# Mutations in a minibinder against a bacterial type-4 uracil-DNA glycosylase

The binder covers a largely helical surface of a bacterial type-4 uracil-DNA glycosylase, a DNA repair enzyme. Two stretches of the target, far apart in sequence, form most of this surface, which mixes hydrophobic side chains with lysines and arginines. All structures here are computed models, and all binding outcomes are predictions drawn from them rather than measurements.

Target sequence: MKKKVETYFKHLNALGVEFVEVKKSSSKPAHSDKAAAPKPPANHASPKSARGTLAELEAEVSKCLDCPLHKTRTRTVFGSGDPHARLMFVGEAPGAEEDAQGLPFVGRAGKLLTKMIEAERALNVPRSSVYIANVLKCRPPGNRPPEPAEIAHCERFLKAQIALIKPSFICALGAHAAHTLLKTGEPIGRLRGRWHEYEGIPLLATYHPSFLLRSPQYKAEAWKDLLILKEALNGKKGR

Starting sequence of the 80-residue minibinder: MTLDELADAAELNQFNRDMLHFLAEVETADPGITSIEALAARLASHLLRIVVKAHGNRISPAEQRRRFRSYRRALREIVQ

Here is the predicted structure of the unmutated complex.
């Protein structure tokens, strides 16, 4: 009897975001306080290659020692894809497979992202035609979430990548990417599905693929977000 | 039976038909699904959720369970 009830509630949970009272929008003022995070030391000026090439920036990132994560990484994960891509995805941080290979989104979440990009009913473009990067270039130990100080040290590389690639659109994958680029503390569920802006570039936020693996009921909402992005790619250049 | 024929039988409009196709593609790519039964159950849950929302959540729990079993049976045949 209890197992049948649990099975029934599991099906209702797959149906029923509607059964769970989630206080996403009412709970708090913007708590994400970038000012509370320590600033990088002044001696760590903007990356030298912020005015250079993407290859020069990658070389700088590969040698970076700015935060404690360098002590536990196997290698940095800079990004991958077309350096002239019209669409850039920004995720959170490298996982175990990414750290081992030096490539973003190559684990389980990466396989789902590939389907979100390539599936006929989604964006329907080659993954190689986009650019993919994370806020962090180094894996947090045990795949824990990024800490604000780690983001503060590392986000300059992401900013330089965006400035060098000049994408027409950005897709932020999950709360950490969205908060870093939009400087907001709003929950990802409130940010997703509508257009924002990063330094003149249209930005769409959606759920992180790793969240979708844990919570498949949100895949349909992520699909709607991809349709918004597809329409923009096919019809407009983001202006 | 094909996924399109199941969508026809569930009376899905084109938007919801396209959503079901997307969900089928991404669920079959998930390395965490190790059995035909698990895959069919997850797809049946997605299809039921689409149908329930299309009816304004007015489908009774008993009818939802009946439809779930019917969808799961059809989807097992489709994903084999």
């Amino acid at each position: 009897m209890k197992k049948k009830v649990e099975t029934y509630f599991k099906h209702l949970n797959a149906l029923g975001v509607e059964f769970v009272e989630v206080k996403k929008s009412s709970s708090k003022p913007a708590h994400s306080d970038k000012a509370a995070a320590p600033k990088p030391p002044a001696n760590h000026a903007s990356p030298k290659s912020a005015r250079g090439t993407l290859a020069e920036l990658e070389a700088e990132v590969s040698k970076c020692l700015d935060c404690p994560l360098h002590k536990t990484r196997t290698r940095t994960v800079f990004g991958s894809g077309d350096p002239h891509a019209r669409l850039m995805f920004v995720g959170e941080a490298p996982g175990a497979e990414e750290d081992a290979q030096g490539l973003p989104f190559v684990g389980r979440a990466g396989k789902l992202l590939t389907k979100m990009i390539e599936a006929e009913r989604a964006l329907n473009v080659p993954r190689s035609s986009v650019y993919i990067a994370n806020v962090l270039k180094c894996r947090p130990p045990g795949n824990r979430p990024p800490e604000p100080a780690e983001i503060a040290h590392c986000e300059r590389f992401l900013k330089a990548q965006i400035a060098l690639i000049k994408p027409s659109f950005i897709c932020a994958l999950g709360a950490h990417a969205a908060h870093t680029l939009l400087k907001t503390g709003e929950p990802i569920g409130r940010l997703r599905g509508r257009w924002h802006e990063y330094e003149g570039i249209p930005l769409l936020a959606t759920y992180h693929p790793s969240f979708l693996l844990r919570s498949p009921q949100y895949k349909a909402e992520a699909w709607k977000d991809l349709l918004i992005l597809k329409e923009a790619l096919n019809g407009k250049k983001g202006r | 039976m094909t996924l399109d024929e199941l969508a026809d039988a569930a009376e899905l409009n084109q938007f919801n038909r396209d959503m079901l196709h997307f969900l089928a593609e991404v669920e079959t790519a998930d390395p965490g699904i190790t059995s035909i039964e698990a895959l069919a159950a997850r797809l049946a849950s997605h299809l039921l959720r689409i149908v329930v929302k299309a009816h304004g959540n007015r489908i009774s729990p008993a009818e939802q369970r009946r439809r779930f079993r019917s969808y799961r049976r059809a989807l097992r045949e489709i994903v084999q």

The binder makes most of its starting contacts through helix 2. Its F15, M19 and F22 gather around the target's W223, while its D18, E27 and D30 form salt bridges with the target's R121, K219 and R108, respectively. Each mutant is made from, and compared with, the best design up to that point, called the incumbent. All mutations are in the binder.

## Mutant 1: M19L

M19L is computed to be strongly unfavorable. The binder's M19, in helix 2, rests against the target's A220 and W223, but the mutant cannot be placed reliably on the target, so its contacts are unknown. Leucine is branched and less pliable than methionine, and it may fit poorly in these surroundings, with F15 one turn away. The starting design remains the incumbent.

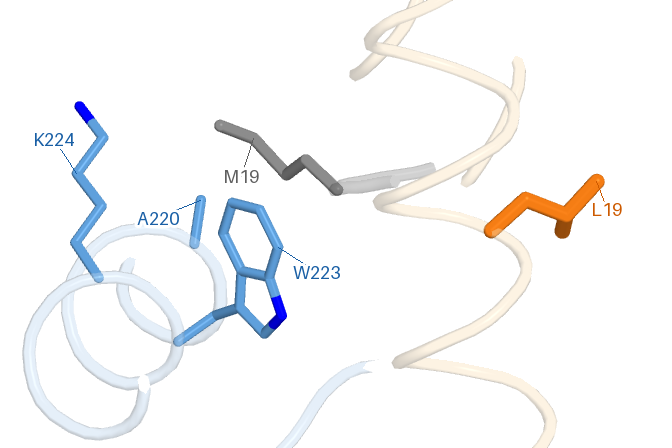
M19L overlaid on the earlier pose near target A220, W223 and K224, with the old side chain gray, the new one orange and target residues blue. Here and below, any dashes link polar atoms that lie close in one sampled model; only those that persist from model to model count as bonds in the text.

## Mutant 2: F15A

F15A comes out far ahead in the prediction. The phenylalanine in helix 2 lies against the target's W223, K224 and L227, whereas alanine only grazes W223. The binder shifts and gains contacts at the other end of the helix: its E25 and V26 reach the target's K115, and its P31 reaches K111.

A plausible inference is that the rigid ring, despite its own contacts, keeps the rest of the helix from settling. This mutant becomes the incumbent.

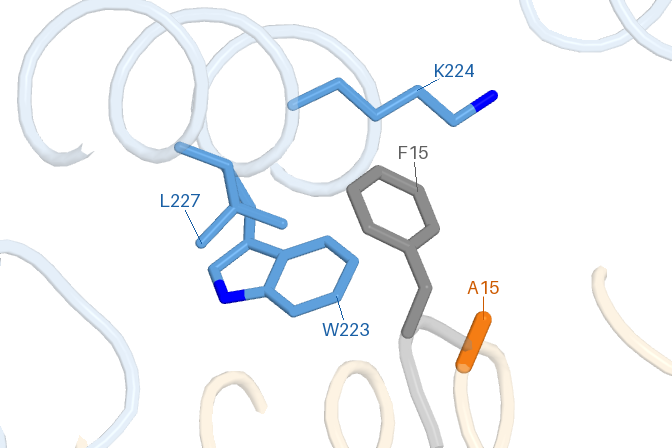
F15A beside target W223, K224 and L227.

## Mutant 3: D18N/F22Y

D18N/F22Y underperforms in silico by a wide margin. At binder position 18, the neutral asparagine makes a hydrogen bond to the target's R121 in place of the salt bridge and still touches W223. At position 22, tyrosine keeps the target's A122 and W223 and reaches L226, but loses M116 and A119. The pose moves, separating the binder's P31 and H46 from the target's K111 and P216.

Both the lost charge and a hydroxyl added to a hydrophobic site could be costly, and their effects cannot be separated. Neither mutation is kept.

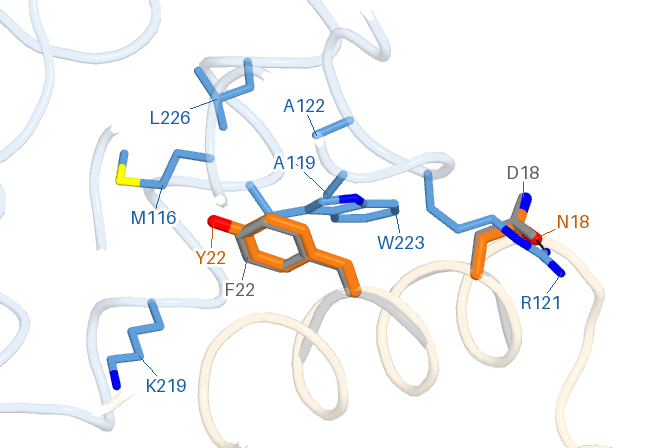
D18N/F22Y near target M116, A119, R121, A122, W223 and L226, with the old binder overlaid on the new pose.

## Mutant 4: A15R/M19L

The prediction puts A15R/M19L clearly ahead. Where alanine only brushes the target's W223, arginine lies against it, as suits a long, flexible side chain next to an aromatic ring. The binder's L19 keeps methionine's contacts with the target's A220 and W223 but not the one with K224, and the pose shifts again.

Leucine is strongly unfavorable alongside F15 in the prediction for mutant 1, so its effect appears to depend on its neighbor. Neither mutation is tested alone on the A15 design, and the gain belongs to the pair. This mutant is the new incumbent.

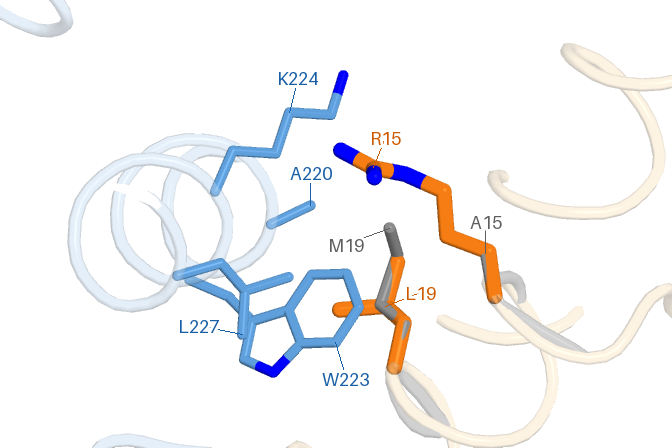
A15R/M19L near target A220, W223, K224 and L227, with the old binder overlaid on the new pose.

## Mutant 5: L19S/F22Q

For L19S/F22Q, the computed outcome is very unfavorable. In the incumbent, the binder's L19 covers the target's A220 and W223, and its F22 sits among M116, A119, A122 and W223. The mutant yields no dependable model of the complex. Making both side chains polar probably removes the hydrophobic center of the interface, although the share of each is unknown. The pair is discarded.

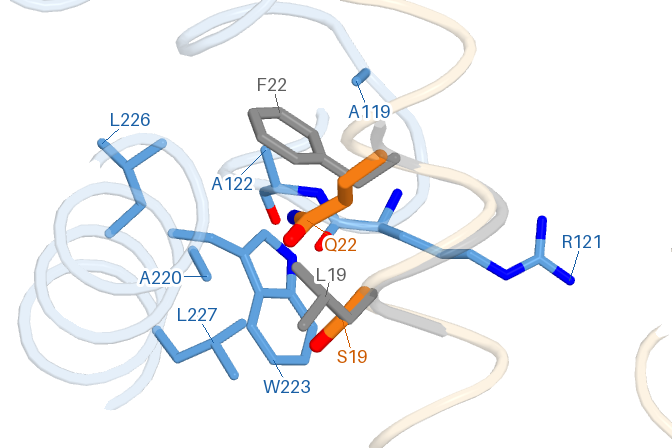
L19S/F22Q overlaid on the earlier pose near target A119, A122, A220, W223 and L226.

## Mutant 6: E25D

E25D is computed to be roughly neutral. The binder's E25, in helix 2, touches the target's K115 and A119 and forms a salt bridge with K115. Aspartate, one carbon shorter, hardly reaches either, and the binder's F22 also loses A119. The bridge therefore seems to contribute little, and the incumbent keeps its glutamate.

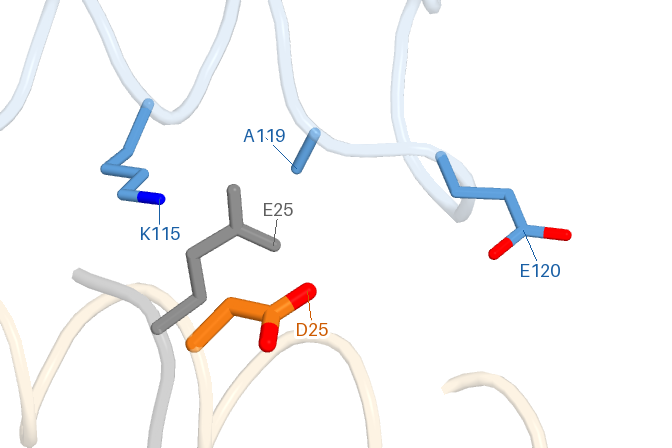
E25D beside target K115, A119 and E120.

## Mutant 7: L19V/L48I

L19V/L48I falls far behind in the prediction. The binder's V19 touches the same target residues as leucine, A220 and W223, and position 48 in helix 3 has no persistent target contact in either form. The binder's N57 and Q64 even gain contacts with the target's V20 and F19.

These contacts do not explain the loss. Valine is shorter than leucine, and both new residues are β-branched, which suits helices less well, so looser packing or a strained helix is possible. The incumbent stands.

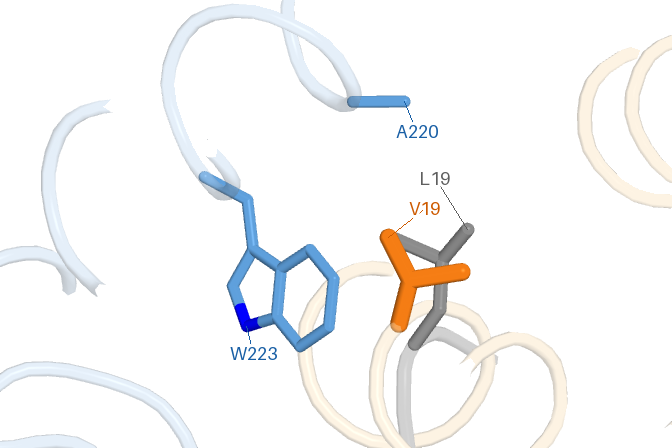
L19V beside target A220 and W223.

## Mutant 8: R49P

In silico, R49P performs about as well as the incumbent. The binder's R49, in helix 3, leans on the target's Q217, while proline makes no lasting target contact. That contact appears dispensable. Proline often disrupts helices, but no penalty is evident here. The mutation is not adopted.

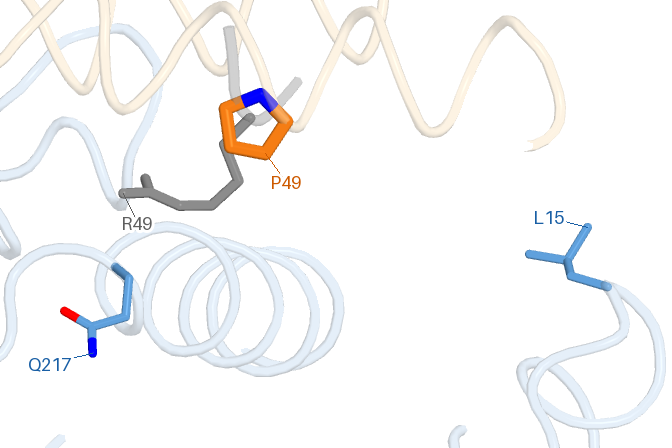
R49P near target L15 and Q217.

## Mutant 9: R15K/R65K

R15K/R65K comes out level in the prediction. Lysine at binder position 15 lies against the target's W223 as arginine does, suggesting that either long, flexible, positive side chain can serve. In helix 4, the binder's K65 gives up arginine's contact with the target's F9 at no apparent cost. Both arginines stay.

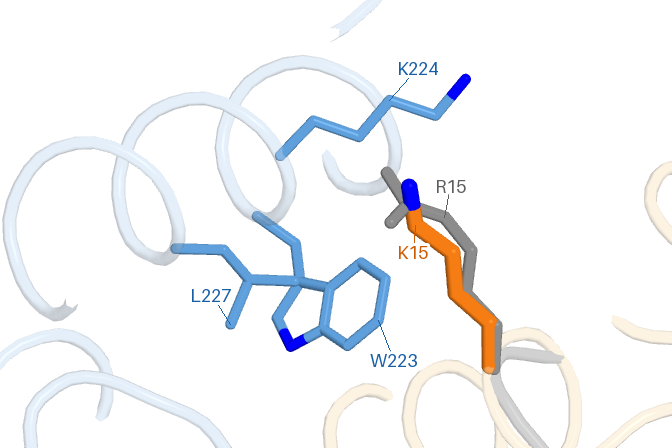
R15K beside target W223, K224 and L227.

## Mutant 10: D30T/R49S

D30T/R49S markedly underperforms in silico. In the incumbent, D30 in the loop after helix 2 forms a salt bridge with the target's R108, and R49 touches the target's Q217. The mutant has no reliable placement on the target.

Because position 49 tolerates proline, the loss of the charged D30 is the likelier cause. Serine is not tested alone, however, so this remains an inference. Both mutations are dropped.

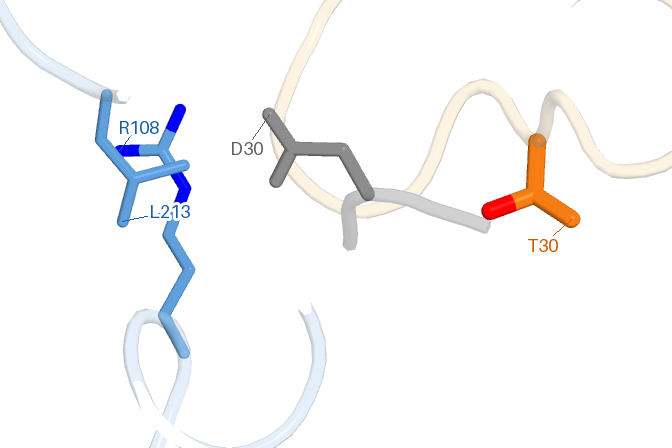
D30T overlaid on the earlier pose near target R108 and L213.

## Mutant 11: E25D/N57G

The computed outcome for E25D/N57G is essentially unchanged. The binder's D25 again gives up the salt bridge to the target's K115, and its F22 loses A119. In a binder loop, G57 skims the target's E21 and V22, where asparagine has no regular partner. The binder's R49 gains a hydrogen bond to the backbone of target G16, and its Q64 meets target F19. These peripheral additions bring no net predicted benefit, and the incumbent is retained.

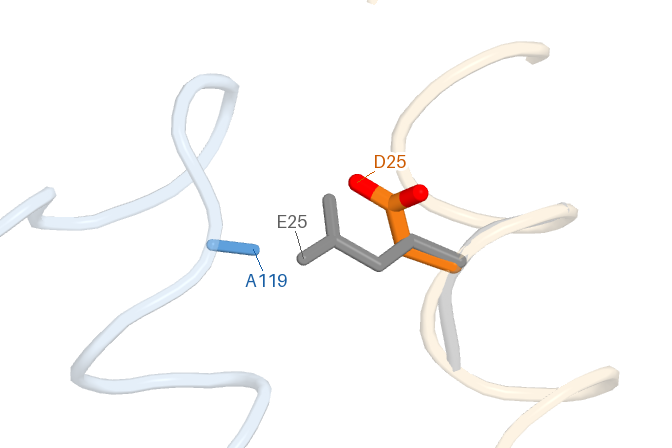
E25D near target A119, with the old binder overlaid on the new pose.

## Mutant 12: Q64K

Q64K is computed to be neither favorable nor unfavorable. Neither glutamine nor lysine at this helix 4 position holds a contact with the target, which may be why the added charge matters little, even though the pose shifts. Q64 stays.

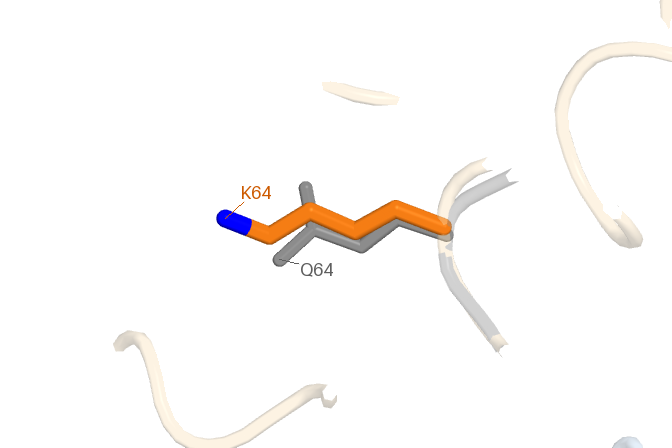
Q64K with the old binder overlaid on the new pose and no target residue close enough to be drawn.

## Mutant 13: E25D/K53R

E25D/K53R roughly ties with the incumbent in the prediction. The shorter D25 once more loosens contact with the target's K115 and A119, and the binder's F22 loses A119. In helix 3, the binder's R53 sits near the target's K224 just as lysine does, so any repulsion between the positive charges presumably persists. Neither mutation is taken up.

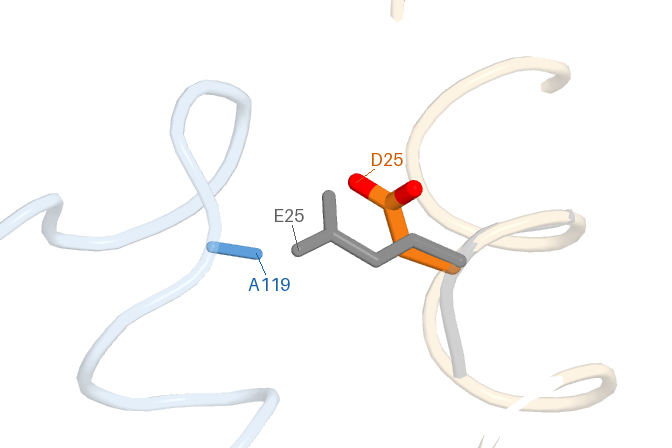
E25D from the E25D/K53R mutant near target A119, with the old binder overlaid on the new pose.

## Mutant 14: P31Y/R66L

In silico, P31Y/R66L brings no appreciable change. The binder's loop residue P31 rests on the target's R108 and K111. Tyrosine keeps both and adds hydrogen bonds to the target's E97 and the backbone of R108. Position 66 in helix 4 stays clear of the target with either side chain. Hydrogen bonds at the rim compete with water, which may explain the lack of gain. The incumbent is unchanged.

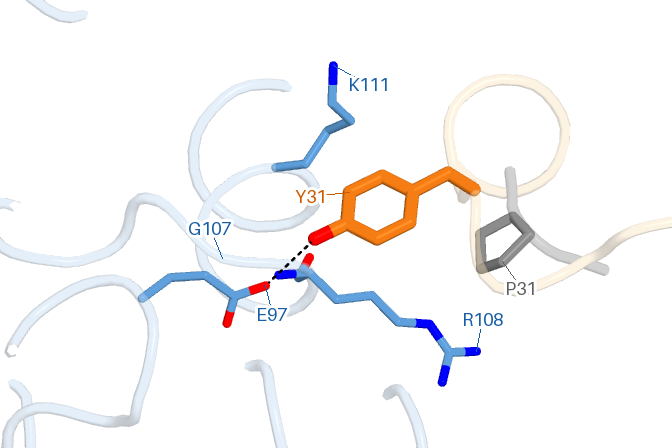
P31Y beside target E97, G107, R108 and K111.

## Mutant 15: L48V/R69F

L48V/R69F is computed to be about even with the incumbent. The pose shifts, but neither position 48 in helix 3 nor position 69 in helix 4 engages the target consistently, before or after. Tolerance of a β-branched residue at 48 hints that L19V is the costlier part of mutant 7, although valine and isoleucine need not behave alike. The pair is not kept.

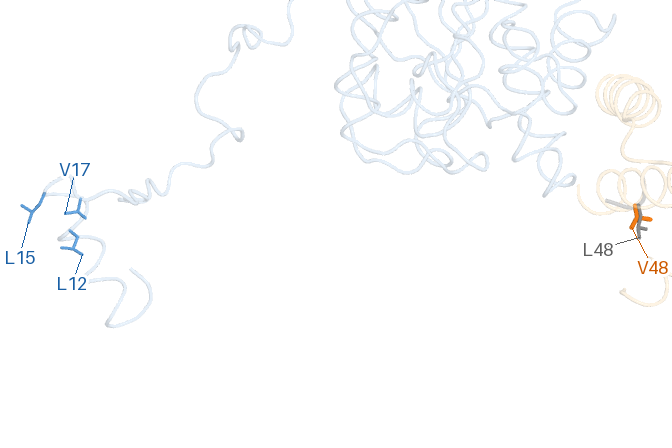
L48V near target L12, L15 and V17.

## The final design

The best design is mutant 4, which differs from the start by F15R/M19L and is reached through F15A. It comes out far ahead of the starting design in the prediction, and its interface is modeled with confidence.

Final sequence: MTLDELADAAELNQRNRDLLHFLAEVETADPGITSIEALAARLASHLLRIVVKAHGNRISPAEQRRRFRSYRRALREIVQ

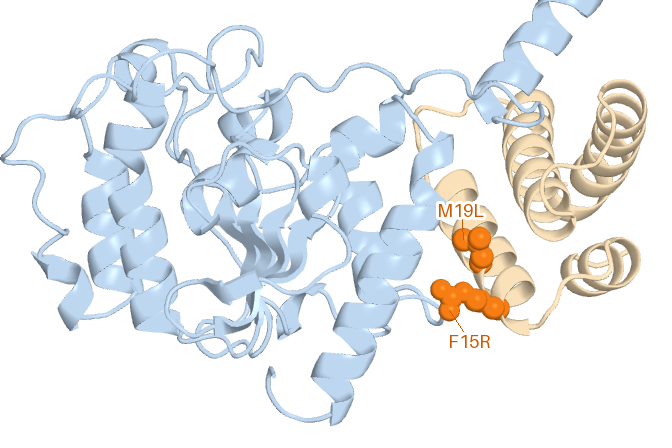
The final complex, with the target pale blue, the binder pale orange and the side chains that differ from the start as orange spheres.

## What the target asks of a binder

The predictions favor a helix that presents hydrophobic side chains to the patch around the target's W223. Phenylalanine at binder position 22 spans the target's M116, A119, A122 and W223, and leucine at 19 covers A220 and W223, provided that position 15 suits it. At 15, the models prefer alanine to phenylalanine, and the best results pair a flexible arginine or lysine with L19.

Around this center, the predictions favor keeping acidic residues opposite the target's basic ones, particularly binder D18 against R121 and D30 against R108, although neither is mutated alone. The binder's E27 also pairs with the target's K219 but is untested, and the bridge from E25 to K115 appears optional. Changes at binder positions 31, 53, 57, 64, 65, 66 and 69 offer no computed gain.

The models argue against phenylalanine at 15, especially alongside L19. They also disfavor the combinations that make 19 or 22 polar, shorten 19 to valine, or remove the charge at 18 or 30.